Editing a minibinder against a Bacteroidaceae 5-formyltetrahydrofolate cyclo-ligase

The starting design is a 92-residue minibinder that lies with its second helix across 5-formyltetrahydrofolate cyclo-ligase, while its first helix meets a neighbouring loop. All structures and outcomes here are computed: statements about binding describe the quality of a predicted interface and have not been tested experimentally.

Target sequence: MSQNNETKIDSYITALMTVYSPATNESDATHWFSTEDVYEAIKKIDPGTSVSLEDVYNSLLMGGFRFQPRPGTLGCEFRWMFKQK

Starting binder: MSARLRFLVEQLNENIKEYRRLKRELRRAAGASPEIRSFLTYKAKVHKHQAEYLIDQINKLLAASGSDSEAERAVRELVEKARRIVEGDDDD

Modelled complex:
């Protein structure tokens, strides 16, 4: 009951950052993941988790990841820019 | 005004419209489940983030143009209003 979702999401983001780092510009980005993509990956690892889309969004933001449209589009389909190590 | 600038302004307006709608929905959803409120909060945060990005991009285009036409002044005023909306709604 006193479990902190922010603490749980931080551990998932930390694990993610052993493979990916935040891309700082479009040319460095190797992967463009939606918030939903990251959320689904967490659910696959820990199906019983109570982590929410809001938790994922906040943790990616605090982790230094950037959220913007993919290059070459005029659309508004925003994605998080990941750089694979 | 360039097509790219016109498109960015259109996208900014749509994001501001959705942000304001979601904030109203949140105020009216005081009795809704925590899960529903969290989802609405998440959606509002996404539209705010997208609006802030668009504001920055519009300002970069305006600075690069080097001109100060009536259309560009109108866009700058629209951008300042958008900024007030996303920042002012978080104050209380």
């Amino acid at each position: 009951m006193s479990q902190n979702n922010e603490t749980k999401i931080d551990s998932y983001i930390t694990a993610l950052m052993t493979v990916y780092s935040p891309a700082t510009n479009e040319s460095d980005a190797t992967h463009w993941f939606s918030t939903e993509d990251v959320y689904e990956a967490i659910k696959k690892i820990d199906p019983g988790t109570s982590v929410s889309l809001e938790d994922v969004y906040n943790s990616l933001l605090m982790g230094g990841f950037r959220f913007q449209p993919r290059p070459g589009t005029l659309g508004c389909e925003f994605r998080w820019m990941f750089k694979q190590k | 005004m360039s097509a790219r600038l016109r498109f960015l302004v259109e996208q900014l307006n749509e994001n501001i419209k959705e942000y304001r709608r979601l904030k109203r929905e949140l105020r009216r959803a005081a009795g809704a489940s925590p899960e529903i409120r969290s989802f609405l909060t998440y959606k509002a945060k996404v539209h705010k983030h997208q609006a802030e990005y668009l504001i920055d991009q519009i300002n970069k285009l305006l600075a690069a143009s080097g001109s100060d036409s009536e259309a560009e002044r109108a866009v700058r005023e629209l951008v300042e209003k958008a900024r007030r909306i996303v920042e002012g709604d978080d104050d209380d």

Early in helix 2, binder Ser38, Thr41, Tyr42 and Lys45 gather around target Glu54. Further along, binder Val46 and His49 meet target Tyr57 and Phe67, and binder Gln50 and Tyr53 reach target Phe78. From helix 1, binder Phe7 and Gln11 touch the target loop running from Leu74 to Cys76. This design is the current lead at the outset, and all edits are to the binder.

1. Phe7Tyr/Ser38Leu/Phe39Leu changes residues that respectively touch target Leu74, hydrogen-bond to Glu54 and rest against Leu53. The modelled interaction gets much weaker. Tyr7 finds a hydrogen bond to the target Leu74 backbone, but Leu38 only grazes target Glu54 and Leu39 has no lasting contact. Losing two helix 2 contacts plausibly outweighs the new bond.

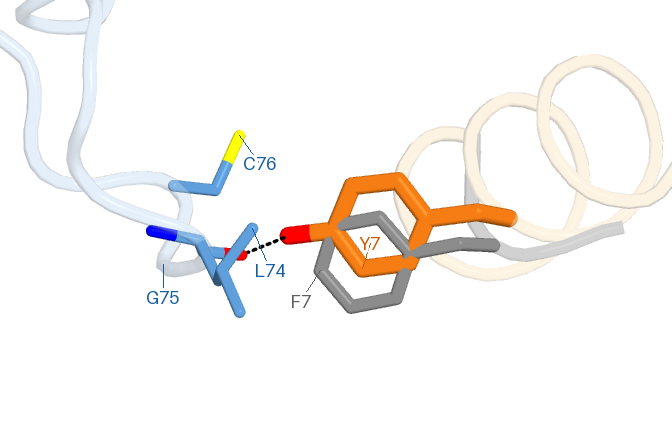
Phe7Tyr beside target Leu74, Gly75 and Cys76, with the old side chain gray, the new one orange and target residues blue. Only one of the repeated predictions is pictured each time, with dashes for its possible hydrogen bonds; a bond that most other predictions lack is treated as absent in the text.

2. Phe7Ala/Tyr53Trp replaces one ring lying against target Leu74 and another against target Gln68, Pro69 and Phe78. By the model, this design is more likely to bind, and it becomes the current lead. Both new residues keep those partners. The broader tryptophan ring may cover the proline and phenylalanine better, though trimming position 7 could also contribute.

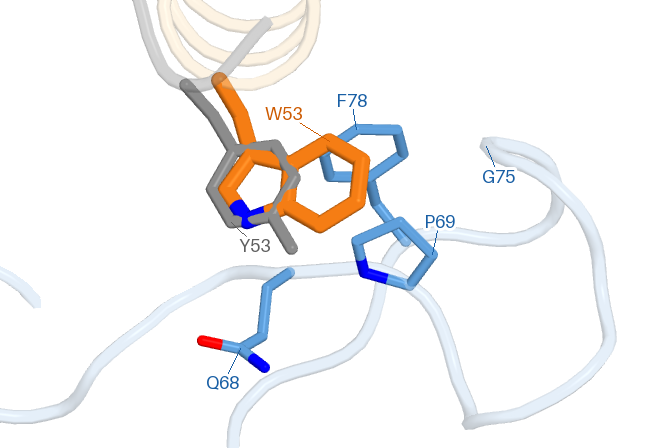
Tyr53Trp with target Gln68, Pro69, Gly75 and Phe78.

3. In Leu8Val/His49Phe, the old leucine brushes target Leu74 and Gly75, while the histidine hydrogen-bonds to target Tyr57 and touches Phe67. The modelled interaction weakens. Phe49 still meets target Phe67 but cannot make the hydrogen bond, a likely cost. Binder Lys45 and Gln50 also lose their packing against target Tyr57 and Phe67, respectively.

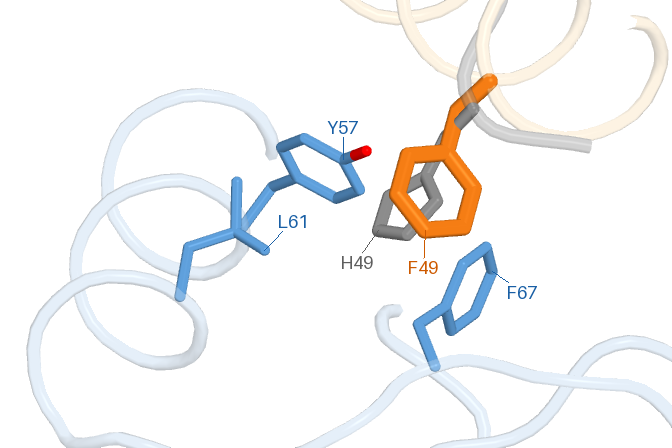
His49Phe with target Tyr57, Leu61 and Phe67.

4. Gln11Leu/His49Ile replaces the glutamine lying against target Gly75 and Cys76, along with the histidine bonded to target Tyr57. The design is far less likely to bind, by the model. Leu11 keeps only target Cys76, and Ile49 touches target Tyr57 without bonding. Binder Ser38 loses its hydrogen bond, Tyr42 switches its bond from target Glu36 to Thr35, and Ala7 leaves the target loop, suggesting that the whole binder sits differently.

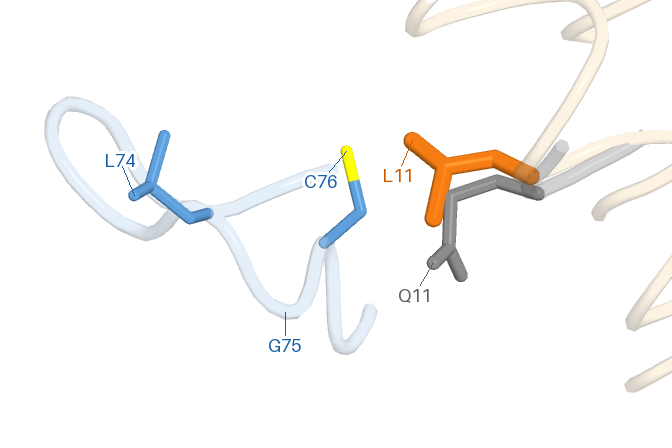
Gln11Leu next to target Leu74, Gly75 and Cys76.

5. Gln11Met/Lys45Phe changes the same loop-facing glutamine and a lysine that forms a salt bridge with target Glu54, hydrogen-bonds to Asn58 and lies along Tyr57. The result is a much weaker modelled interaction. Met11 touches only target Gly75, and binder Ala7 loses target Leu74. Phe45 contacts target Glu54 and Tyr57, but an uncharged ring can replace neither polar bond, which probably accounts for part of the drop.

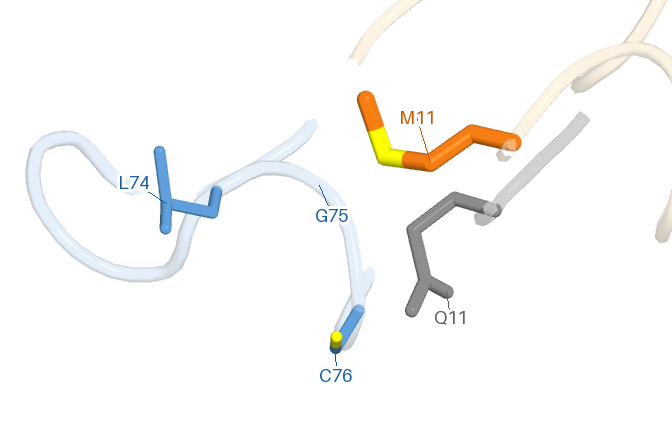
Gln11Met alongside target Leu74, Gly75 and Cys76.

6. Gln11Asn/Ala30Arg shortens the side chain touching target Gly75 and Cys76 and changes a binder loop residue with no persistent target contact. Predicted binding is about the same, so the current lead stays. Asn11 hydrogen-bonds to the target Leu74 backbone, while Arg30 remains unengaged. Exchanging packing for a backbone bond looks like an even trade.

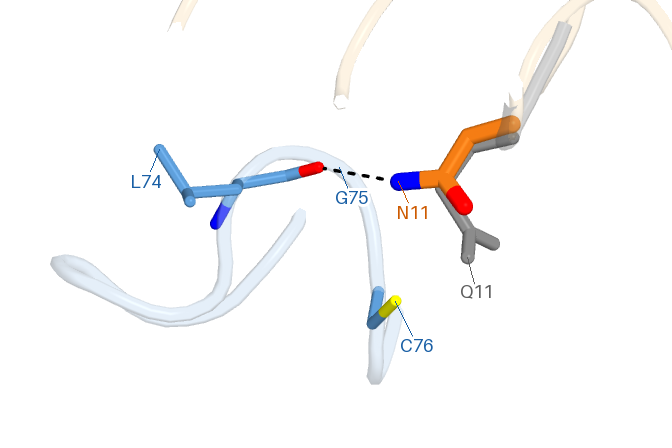
Gln11Asn with target Leu74, Gly75 and Cys76.

7. Phe39Leu/Leu54Tyr alters a ring resting on target Leu53 and a leucine that just reaches target Gly75 and Phe78. The modelled interaction is essentially unchanged, and neither edit is kept. Tyr54 bonds to the target Gly75 backbone and presses against Phe78, but Leu39 only skims its partner, and binder Ala7, Gln11 and Gln50 each lose packing. The gains and losses may cancel.

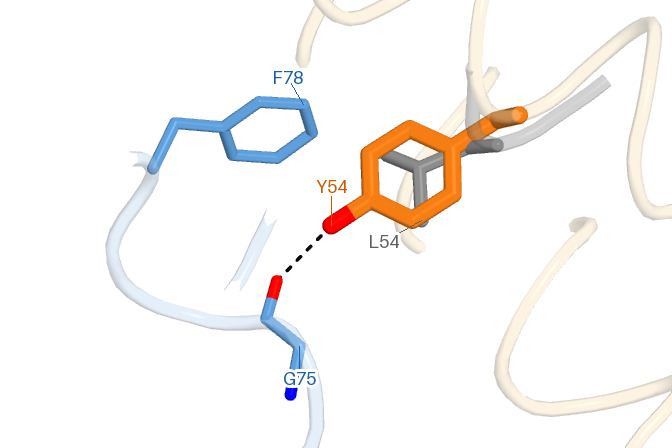
Leu54Tyr beside target Gly75 and Phe78.

8. His49Asn/Trp53Tyr replaces the histidine at target Tyr57 and Phe67 and restores the original ring at target Gln68, Pro69 and Phe78. Binding becomes far less likely, by the model. Tyr53 retains the tryptophan's partners, whereas Asn49 hardly reaches the histidine's. Polarity alone seems insufficient at position 49, although the smaller ring at 53 may share the blame.

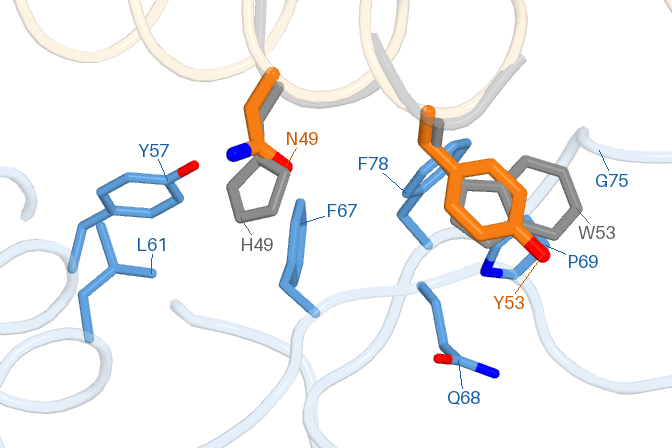
His49Asn/Trp53Tyr with target residues including Tyr57, Phe67, Pro69 and Phe78.

9. Leu8Lys/Lys45Arg changes the leucine at the edge of the target loop and the lysine engaging target Glu54, Tyr57 and Asn58. The modelled interaction gets weaker. Arg45 preserves each kind of contact the lysine makes, so the contacts show no clear fault there. Lys8 has no stable partner and binder Ala7 loses target Leu74, so poorer loop packing may be responsible, despite a new backbone bond from binder Gln11.

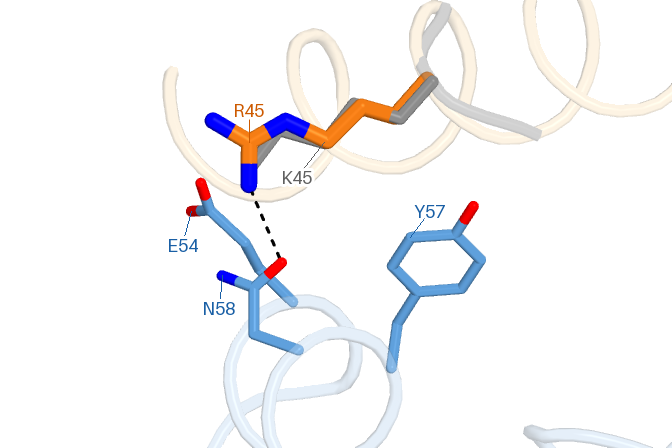
Lys45Arg with target Glu54, Tyr57 and Asn58.

10. Leu8Tyr/Tyr42Arg/Gln50His replaces a light loop contact, a tyrosine nestled among target Thr35, Leu53, Glu54 and Tyr57 and bonded to Glu36, and a glutamine against target Phe67 and Phe78. The design is far less likely to bind, by the model. It cannot be placed reliably, so its new contacts are unknown. Putting a flexible, charged chain where a well-surrounded ring sits is a reasonable suspect.

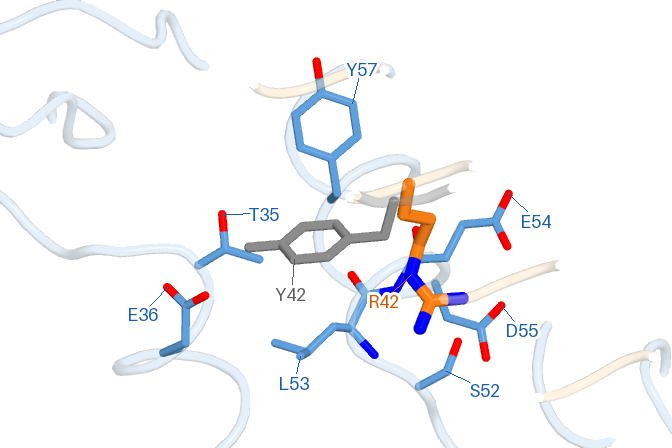
Tyr42Arg laid onto the earlier design's pose, with target residues including Thr35, Glu36, Leu53, Glu54 and Tyr57.

11. Tyr42Phe/Lys45Gln changes the tyrosine bonded to target Glu36 and the lysine bonded to target Glu54 and Asn58. Here the modelled interaction is weaker. Phe42 keeps the ring's packing without its hydrogen bond, and Gln45 retains only target Tyr57. The missing polar bonds are the likely cause, but this design alone cannot say which matters most.

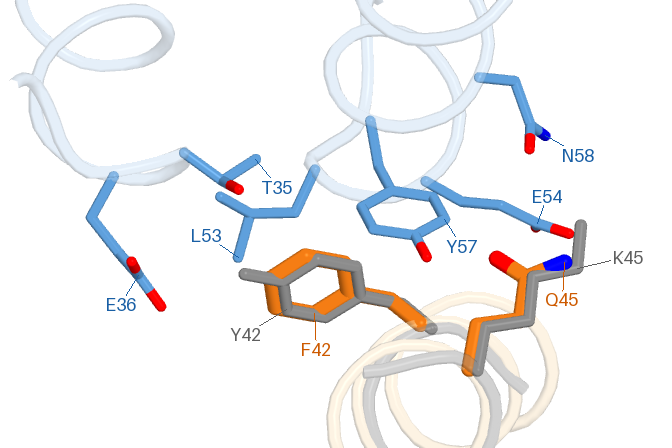
Tyr42Phe/Lys45Gln with target Thr35, Glu36, Leu53, Glu54, Tyr57 and Asn58.

12. With Gln50Arg/Leu54Phe, the outgoing glutamine touches target Phe67 and Phe78, and the leucine grazes target Gly75 and Phe78. The design is about as likely to bind, by the model, and is not carried forward. Arg50 keeps target Phe78 and trades Phe67 for a bond to the Gly75 backbone. Phe54 sits more closely against the leucine's partners, while binder Gln11 loses target Cys76. Again, the changes appear to balance.

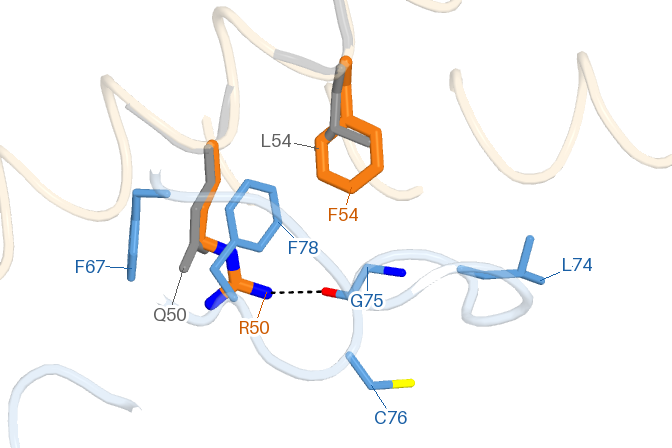
Gln50Arg/Leu54Phe near target Phe67, Leu74, Gly75, Cys76 and Phe78.

13. Arg4Met/Tyr42Asn/Lys45Arg edits a faint contact with target Leu74, plus the ring and the lysine that both meet target Glu54 and Tyr57. Predicted binding gets much weaker. No dependable placement emerges, so there are no new contacts to read. Since design 9 stays in place with Arg45 and design 10 also lacks the ring at 42, losing that ring is the likeliest explanation.

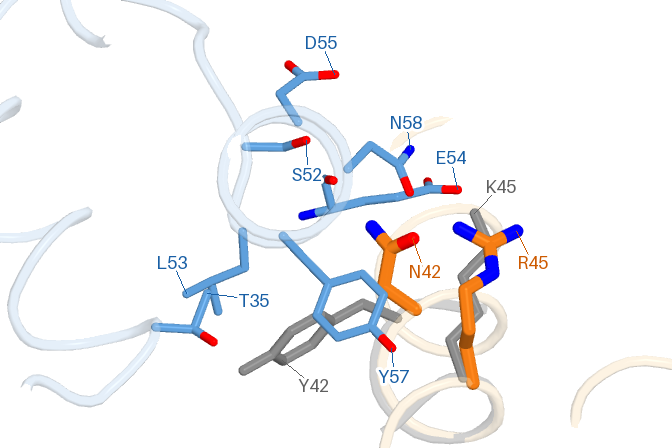
Tyr42Asn/Lys45Arg laid onto the earlier design's pose, with target residues including Leu53, Glu54, Tyr57 and Asn58.

14. Gln11His/Thr41Arg/His49Leu changes residues that respectively touch the target loop, rest against target Glu54 and bond to target Tyr57. The model makes this design less likely to bind. His11 meets target Leu74 and Cys76, Arg41 adds a salt bridge to target Glu54, and Leu49 lies against target Tyr57 and Phe67. The added charge pair may not compensate for the hydrogen bond lost at 49.

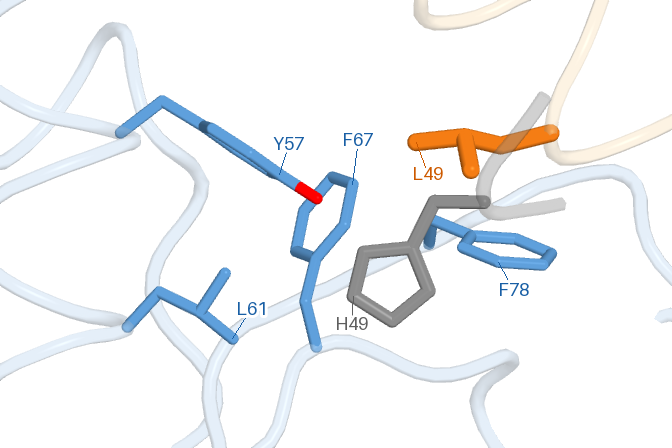
His49Leu with target Tyr57, Leu61, Phe67 and Phe78.

15. Leu8Tyr/Gln11Asn/Tyr42Phe replaces the leucine skimming target Leu74 and Gly75, the glutamine against target Gly75 and Cys76, and the tyrosine bonded to target Glu36. The modelled interaction gets stronger, and this becomes the current lead. Tyr8 settles against target Leu74 and Gly75, Asn11 bonds to the target Leu74 backbone, and Phe42 contacts all the tyrosine's neighbours. Asn11 appears neutral in design 6, so fuller loop coverage by Tyr8 is an attractive explanation, though it is not isolated. The hydroxyl at 42 is dispensable here, which points toward Lys45Gln as the problem in design 11.

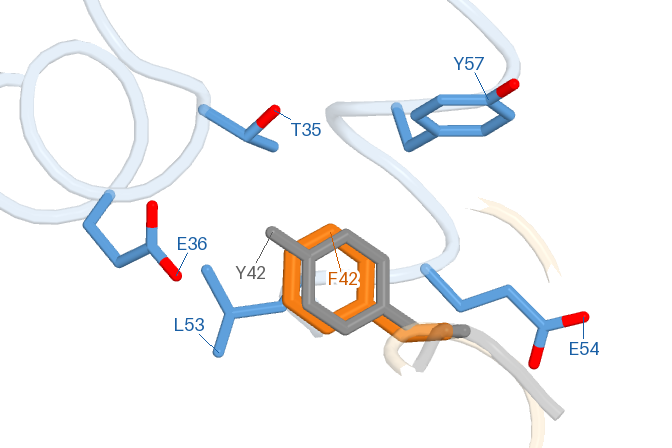
Tyr42Phe among target Thr35, Glu36, Leu53, Glu54 and Tyr57.

16. Lys17Arg/His47Tyr/Ser67Thr changes residues in helix 1, helix 2 and a binder loop, none in regular contact with the target. The modelled interaction becomes much weaker. The new side chains make no lasting contact either, yet binder Phe39, Thr41 and Phe42 lose target Leu53, Glu54 and Thr35, respectively. An indirect shift of helix 2 is possible, but the contacts do not reveal its cause.

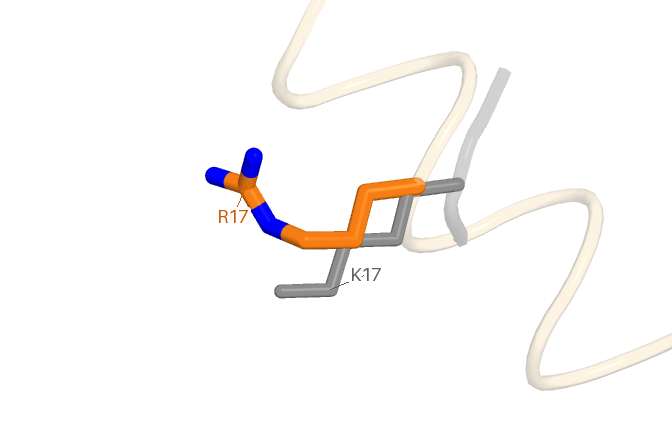
Lys17Arg, with no target residue close enough to be drawn.

17. Tyr8Thr/Lys45Phe replaces the ring on target Leu74 and Gly75 and the lysine linking target Glu54, Tyr57 and Asn58. By the model, binding is far less likely. Thr8 falls out of contact, while Phe45 touches target Tyr57 and Leu61 without polar bonds. The helix 2 contacts lost in design 16 disappear here too. Loosening both helices at once probably explains the size of the drop.

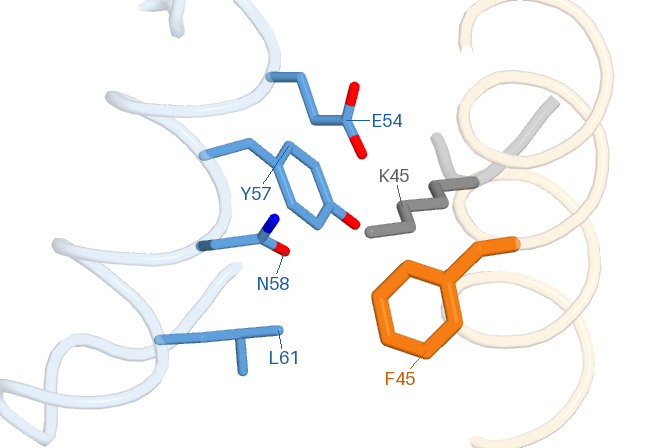
Lys45Phe with target Glu54, Tyr57, Asn58 and Leu61.

The best design overall is design 15, which carries Phe7Ala/Leu8Tyr/Gln11Asn/Tyr42Phe/Tyr53Trp. By the model, it is more likely to bind than the starting design, and its interface is predicted with confidence.

Final binder: MSARLRAYVENLNENIKEYRRLKRELRRAAGASPEIRSFLTFKAKVHKHQAEWLIDQINKLLAASGSDSEAERAVRELVEKARRIVEGDDDD

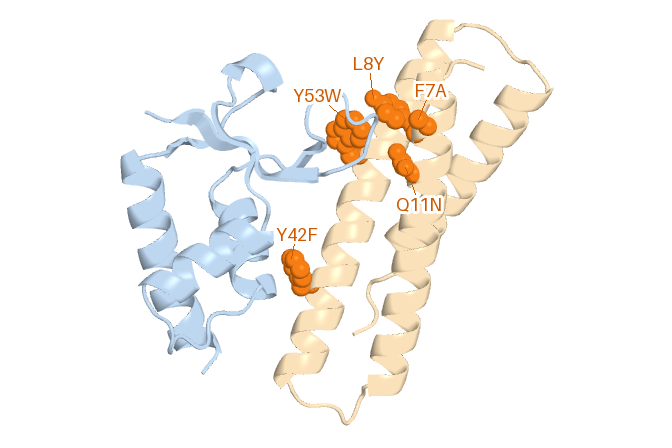
The whole final complex, with the target pale blue, the binder pale orange and side chains that differ from the start as orange spheres.

For this target, the predictions favor a helix that combines aromatic packing with well-placed polar groups. Binder position 42 wants a ring, phenylalanine or tyrosine, against target Thr35, Leu53, Glu54 and Tyr57. Lysine suits position 45, where it reaches target Glu54 and Asn58, and histidine suits 49, where it both bonds to target Tyr57 and touches Phe67. Every design replacing either fares worse, though always with other edits present. At binder position 53, the favored designs put tryptophan against target Gln68, Pro69 and Phe78.

Along the target loop, the predictions favor the binder combination of small Ala7, aromatic Tyr8 and backbone-bonding Asn11. They argue against arginine or asparagine at 42 and against hydrophobic replacements for the polar residues at 11, 45, 49 and possibly 38. Extra contacts from binder positions 50 and 54 bring no net predicted gain in the combinations tried, and edits outside the contact surface should not be assumed harmless.